# Side-chain replacements in a minibinder against Thorarchaeota thioredoxin

The target is thioredoxin from a Thorarchaeota archaeon.

Target sequence: MVSDLSPEEIEKKIVETNILFVDAWAPWCGPCLALGPILEELENKYADDDDISFVKINTQEHRSFAAANNIVAIPCVLVYKDGKPAEVNEENPRTGEKQVTDRIIGLRPAEYYEDVIEQLL

Starting minibinder sequence: SNFLEEEIRKLGDENLREFYERQKDFFEEDEELEDDLGKILREFRESSKEDNERLRRKLREYFRKFDEKFKDKDQIGDHLYSHFMWLLDERDRQ

Computed backbone of the complex, before any changes:
């Protein structure tokens, strides 16, 4: 089960984990709720891999976390590699342009996350 | 109240409503793009999944104009795009 953490617990998790996904969500966010089962599936898939973790944070309860991380909308999954914001290469689904990003905006299938993990390992 | 804000209210989409409130200064900056998005939202609310591909084409054209006009609003564009595509994708599954 993906753990719902405080900002302080997330800071600890960032420094303890090689690849960390932080799911910023809220109860009123339909696509955030649809993302939940996807991240649970991924957590189960990588359960034996100590280097990969998934956590979440309720932005309704932690509005300052969203502001501090420049989260303008949700769902937004922050990606960390080795204690720092990750450098994820992707093709922007709206524009088709290749870009480097530290976050996944919007609902994406489990396959996308698997590709990100392969890239960052 | 403006047209987009009212159509968001009628749809009952709390995520889109919260996003609109946070980005209100942006939406009020360009009345034409605000109205165009409102029209697409009305068409979505008043149609069914048989209309989804037509609405996808309208959304792609909307975002072509958006991207020509706003070179530095990538996060706003990405959120709007993903949310509207999610609305259409969810309706396809029904």
């Amino acid at each position: 089960m993906v753990s719902d953490l405080s900002p302080e617990e997330i800071e600890k998790k960032i420094v303890e984990t090689n690849i960390l996904f932080v799911d910023a969500w809220a109860p009123w966010c339909g696509p955030c709720l649809a993302l939940g089962p996807i991240l649970e599936e991924l957590e189960n898939k990588y359960a034996d891999d100590d280097d990969i973790s998934f956590v979440k944070i309720n932005t309704q309860e932690h509005r300052s976390f969203a502001a501090a991380n420049n989260i303008v909308a949700i769902p937004c999954v922050l990606v960390y590699k080795d204690g720092k914001p990750a450098e994820v290469n992707e093709e922007n689904p709206r524009t088709g342009e290749k870009q480097v990003t530290d976050r996944i905006i919007g609902l994406r299938p489990a396959e996308y996350y698997e590709d990100v993990i392969e890239q960052l390992l | 109240s403006n047209f987009l804000e009212e159509e968001i209210r009628k749809l009952g989409d709390e995520n889109l409503r919260e996003f609109y409130e946070r980005q209100k200064d942006f939406f009020e900056e360009d009345e034409e793009l605000e109205d165009d998005l409102g029209k697409i939202l009305r068409e979505f609310r008043e149609s069914s999944k048989e209309d989804n591909e037509r609405l996808r084409r309208k959304l792609r054209e909307y975002f072509r104009k958006f991207d020509e006009k706003f070179k530095d609003k990538d996060q706003i564009g990405d959120h709007l795009y993903s949310h509207f595509m999610w609305l259409l994708d969810e309706r396809d599954r029904q």

All structures and binding effects described here are computed, not measured, and may be mistaken.

## E14G

Introducing E14G improves predicted binding. In the binder's second helix, E14 rests against the target's W28, which glycine only grazes. The glutamate is evidently dispensable, although the contacts do not explain why removing it helps. This candidate becomes the template, the design on which further replacements are made and against which they are judged.

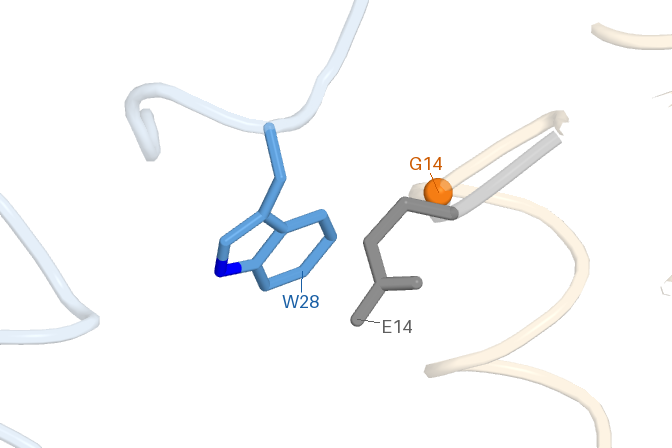
E14G beside the target's W28, with the old side chain in gray, the new one in orange and target residues in blue. Each close-up shows one of several predicted models, with close polar atoms joined by dashes; the text goes by what most predictions agree on, which may be fewer bonds.

## N15S/Q75E

N15S/Q75E is predicted to be a large loss for binding. In the second helix, serine keeps the contact with the target's W28 and C29 but loses the asparagine's hydrogen bond to the backbone of I74. In a binder loop, E75 still meets the target's V72 but lacks the glutamine's bond to the backbone of N70. Either loss could matter, and the template is unchanged.

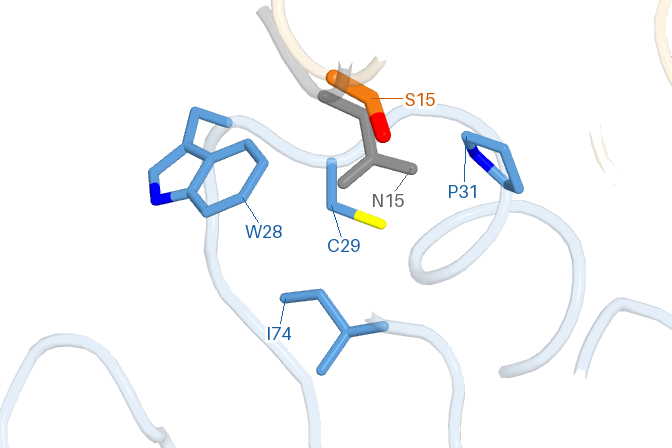
N15S with the target's W28, C29, P31 and I74.

## Q75R/W86Y

When Q75R/W86Y enters the template, modelled binding improves. R75 leaves the target's V72 and N70 to form a salt bridge with E90, hydrogen-bond to T101 and lie against I105, despite the like charge of R108 nearby. In the fifth helix, Y86 keeps the tryptophan's contact with the target's G30 and P31 and adds L107. These gains seem to outweigh losses elsewhere, including the bond from the binder's Y81 to the backbone of the target's P93. Neither replacement can be credited alone, and both are carried forward.

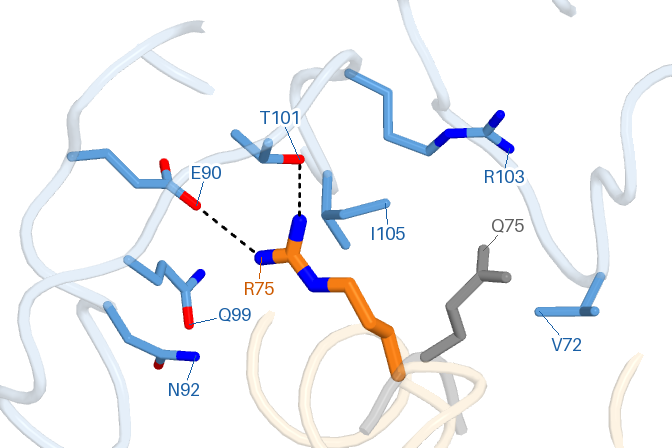
Q75R with the target's V72, E90, N92, Q99, T101, R103 and I105.

## G77A

The predicted affinity of the G77A variant falls far behind the template's. Alanine in the fifth helix presses on the target's R94, which glycine scarcely reaches. Meanwhile, the binder's R75 loses the target's E90 and T101 and approaches the positive R103. Even a methyl group may be enough to disturb this region, and G77 stays.

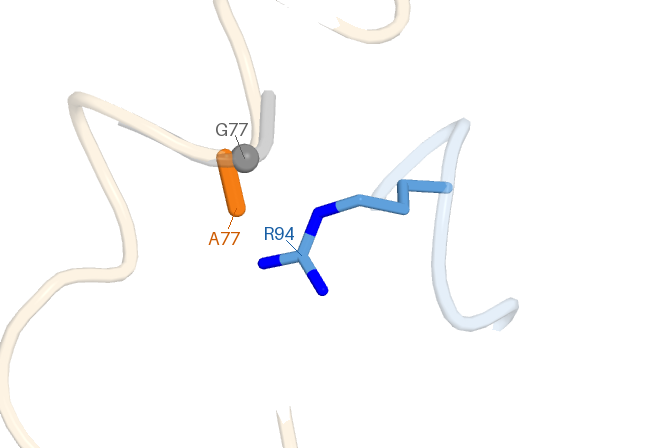
G77A beside the target's R94.

## Y81I

Introducing Y81I brings a steep decline in predicted binding. The fifth-helix tyrosine lies against the target's R94, whereas the isoleucine variant has no reliably modelled complex. A branched aliphatic group may be a poor substitute for a flat ring beside arginine.

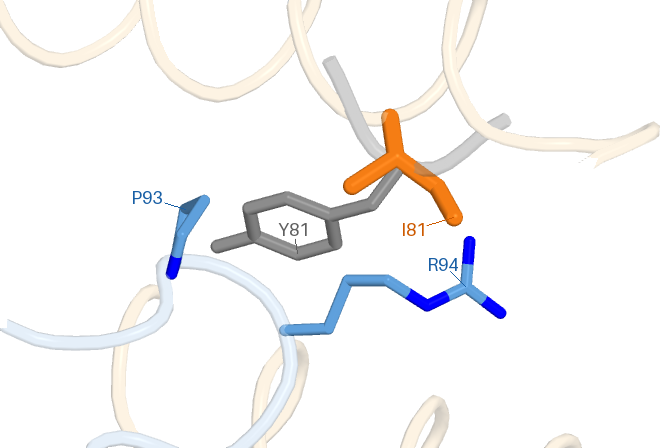
Y81I with the target's P93 and R94.

## Y81K

By prediction, Y81K is a major loss for binding. Its placement on the target is uncertain, but lysine removes the ring and would bring a positive charge near the target's R94, both plausible liabilities. The template keeps Y81.

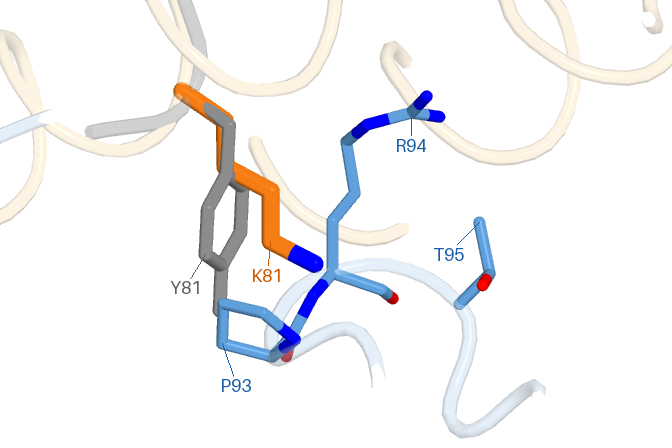
Y81K laid onto the earlier design's pose, with the target's P93, R94 and T95.

## D78N

When D78N is made in the template, computed binding declines sharply. D78, in the fifth helix, hydrogen-bonds to the target's N92 and forms a salt bridge with R94. Asparagine is similar in size but neutral, and the variant cannot be positioned with confidence, which suggests that the charge matters.

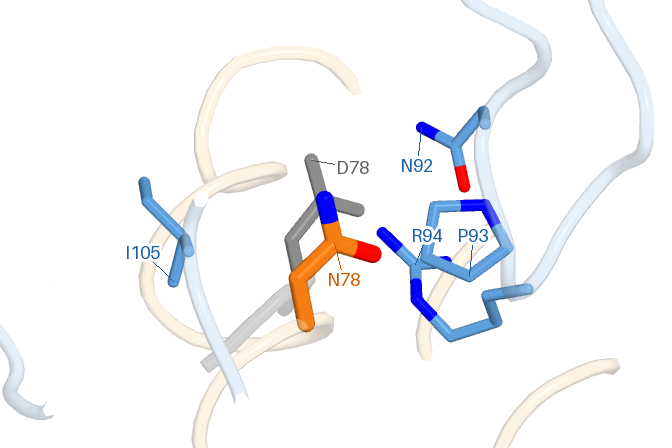
D78N with the target's N92, P93, R94 and I105.

## D78E/Y86W

The D78E/Y86W variant comes out far behind the template in predicted affinity. The longer E78 abandons the target's N92 and R94, instead touching I105 and pairing with R108 close to the negative E90. W86 meets the same target residues as the tyrosine. The contacts thus point to position 78, where reach may matter as well as charge, although that replacement is not isolated. Neither is kept.

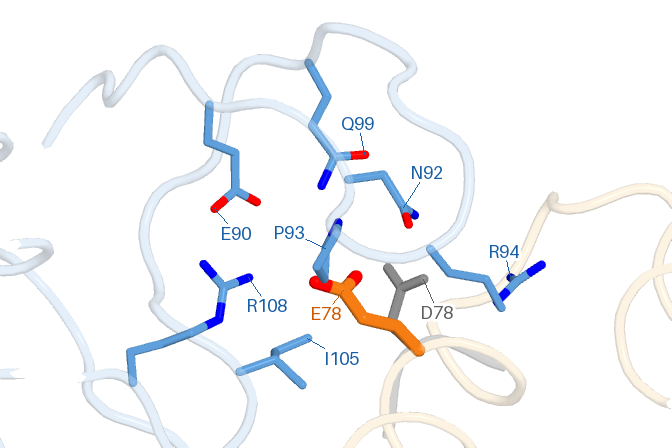
D78E with the target's E90, N92, P93, R94, Q99, I105 and R108.

## G77W

Introducing G77W greatly weakens predicted binding, and no dependable arrangement of the complex emerges. Together with the alanine result, this suggests that the binder has little room for a side chain here, next to the target's R94.

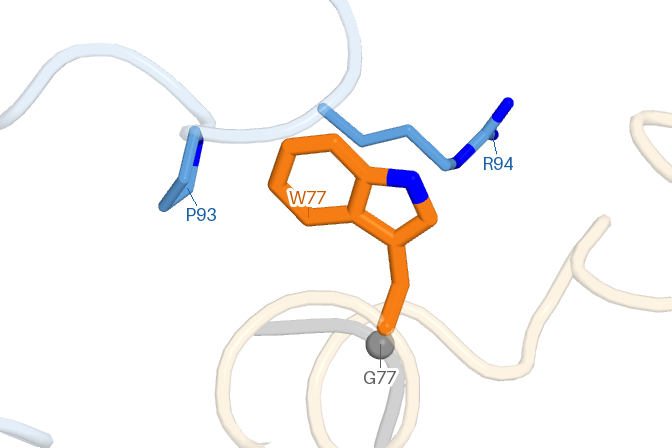
G77W with the target's P93 and R94.

## D74L/Y81G

In the model, D74L/Y81G is a heavy loss for binding and leaves the binding geometry unresolved. The binder's loop residue D74 only brushes the target's V72, while glycine at 81 removes the ring from the target's R94. The earlier results at 81 could account for this outcome, so the effect of L74 remains unknown.

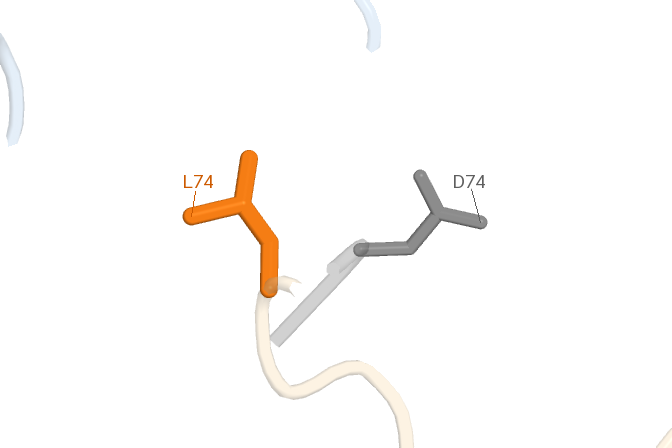
D74L laid onto the earlier design's pose, with no target residue close enough to be drawn.

## D78I

When D78I enters the template, predicted binding drops steeply. Isoleucine fits against the target's N92, P93 and I105 but can supply neither the hydrogen bond nor the salt bridge of aspartate. The binder's R75 also loses the target's E90 and T101. Nonpolar contact apparently cannot compensate, and D78 stays.

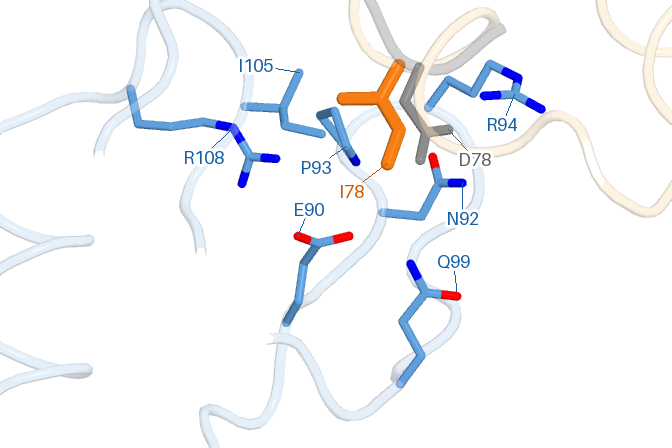
D78I with the target's E90, N92, P93, R94, Q99, I105 and R108.

## Q23G/F63H

The computed affinity of Q23G/F63H is far below the template's, with no trustworthy model of the complex. The binder's Q23 makes only glancing contact with the target's V72, while F63, in the fourth helix, lies against R94. Glycine may destabilize the second helix, or the smaller, more polar histidine may support R94 less well. The two effects cannot be separated.

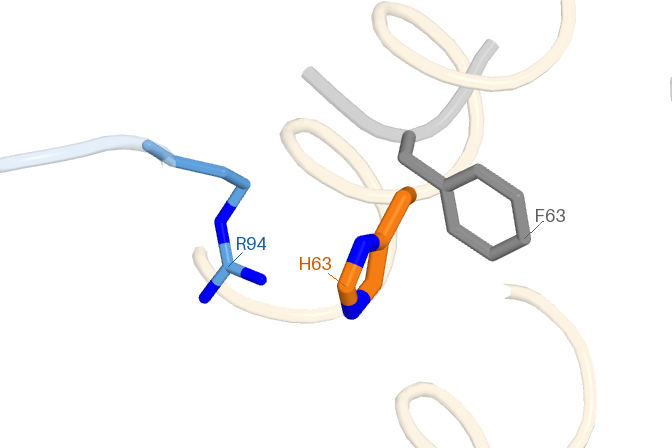
F63H beside the target's R94.

## N15Y/F63R

Introducing N15Y/F63R produces a large decline in predicted binding, again without a reliable placement. Tyrosine replaces the compact asparagine that bonds to the backbone of the target's I74, and arginine puts a like charge where phenylalanine meets the target's R94. Either could be responsible, and neither is adopted.

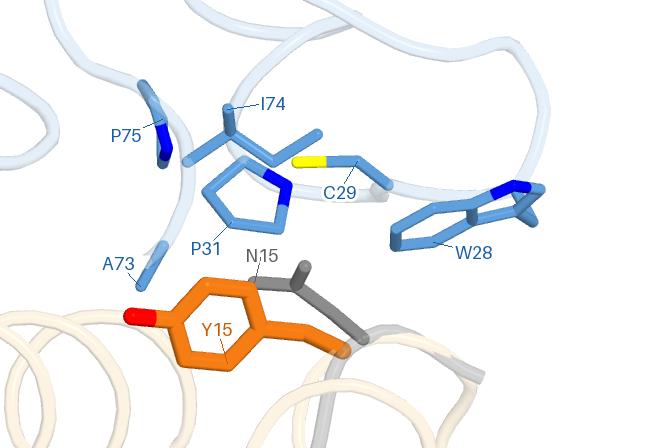
N15Y laid onto the earlier design's pose, with the target's W28, C29, P31, A73, I74 and P75.

## F19M/Y86R

F19M/Y86R is expected to be a severe loss for binding. M19, in the second helix, preserves contact with the target's A73, but R86 keeps only P31, giving up G30 and L107. The binder's N15 also loses its hydrogen bond, and its H83 leaves the target's P31. An aromatic ring may cover this nonpolar patch better than arginine does, though M19 could contribute. The template stands.

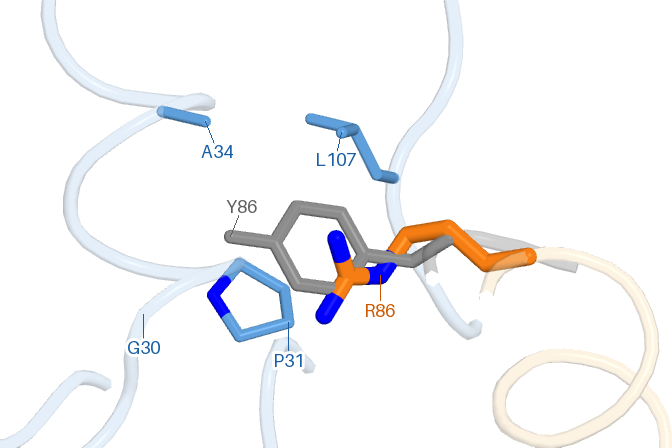
Y86R with the target's G30, P31, A34 and L107.

## D78S/Y86R

When D78S/Y86R is introduced, modelled binding falls sharply and the binder's position becomes uncertain. Serine cannot form the aspartate's salt bridge with the target's R94, and arginine again removes the ring from G30, P31 and L107. The result fits earlier candidates at both positions without apportioning the loss.

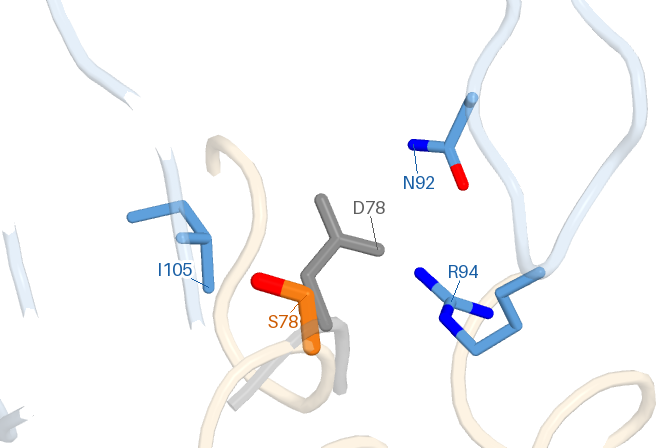
D78S laid onto the earlier design's pose, with the target's N92, R94 and I105.

## G14W/F19W

The G14W/F19W variant trails the template by a wide margin in predicted affinity. W14 gains contact with the target's W28, but W19 loses the phenylalanine's hold on A73 and finds no stable partner. Added bulk at either site may hinder the seating of the second helix, and both replacements are discarded.

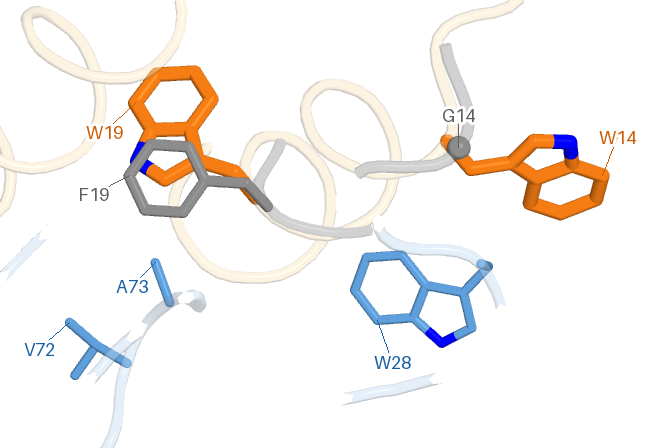
G14W/F19W with the target's W28, V72 and A73.

## D30S/S82L

Introducing D30S/S82L improves predicted binding. The binder's loop position 30 has no persistent target contact before or after. In the fifth helix, S82 only skims the target's I105 and G106, whereas leucine settles against both and against P93. Filling this nonpolar site is the likelier explanation, although L82 is not examined alone. The pair joins the template.

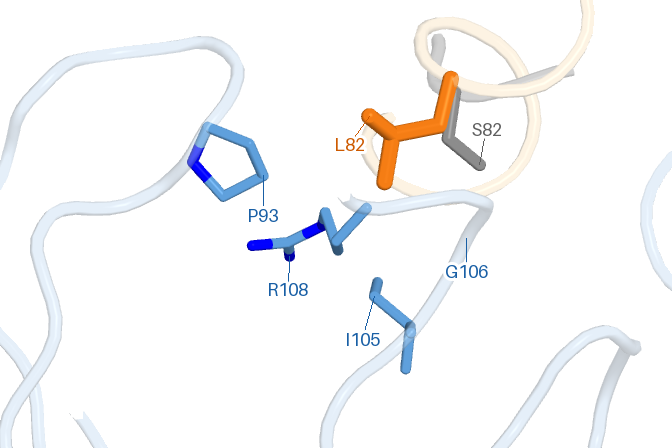
S82L with the target's P93, I105, G106 and R108.

## Y81S

Against the updated template, Y81S is a large predicted loss for binding. Tyrosine now covers the target's P93 as well as R94, while serine reaches only R94. As with the other replacements here, the missing ring is the probable cause.

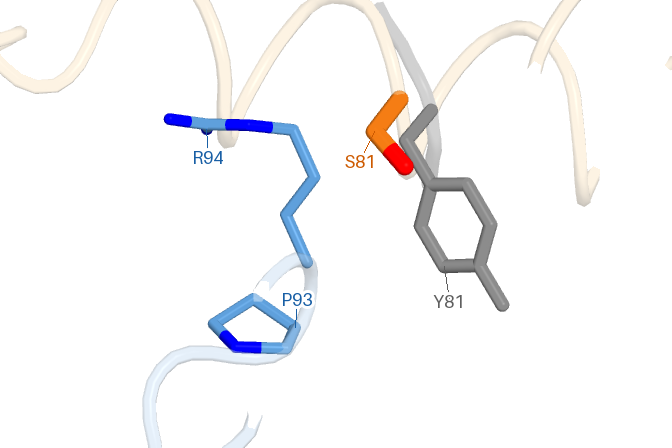
Y81S with the target's P93 and R94.

## N15W/H79L

When N15W/H79L is made in the template, computed binding declines greatly. W15 retains the target's W28 and the backbone bond to I74 but loses C29. In the fifth helix, L79 meets the target's A73 and I105 just as histidine does. Such modest contact changes do not explain so large an effect, and the template is retained.

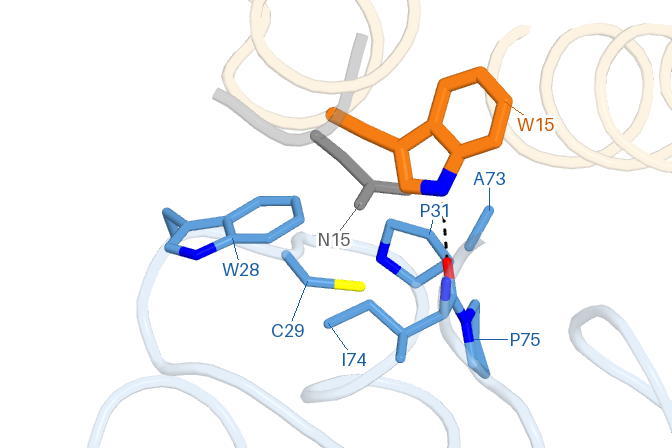
N15W with the target's W28, C29, P31, A73, I74 and P75.

## The final design and what the target favors

The best design carries E14G/D30S/Q75R/S82L/W86Y. It is predicted to bind far better than the starting design, with a confidently modelled interface.

Final sequence: SNFLEEEIRKLGDGNLREFYERQKDFFEESEELEDDLGKILREFRESSKEDNERLRRKLREYFRKFDEKFKDKDRIGDHLYLHFMYLLDERDRQ

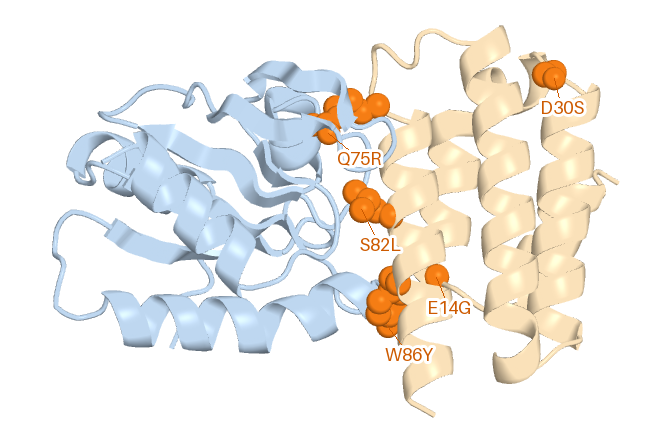
The final complex, with the target in pale blue, the binder in pale orange and the side chains that differ from the start as orange spheres.

The predictions favor a binder that surrounds the target's R94 with acidic and aromatic groups. The clearest preferences, each supported by single replacements, are for aspartate at 78 to engage the target's N92 and R94, tyrosine at 81 to cover P93 and R94, and glycine at 77. The binder's F63 also lies against R94, and its D67 and D72 form salt bridges with it.

The remaining preferences rest mainly on paired replacements and are less certain. They are arginine at 75 to pair with the target's E90, leucine at 82 against P93, I105 and G106, and an aromatic ring at 86 over G30, P31 and L107. Around the target's W28, C29, A73 and I74, the models favor keeping the binder's N15, F19 and H79, while E14G alone shows a preference for glycine over glutamate at 14.

The same predictions argue against adding a side chain at 77, changing the charge or length of D78, removing the ring at 81 or 86, or placing positive charge at 63 or 81, beside the target's R94. Extra packing appears useful only where it leaves the key polar interactions in place.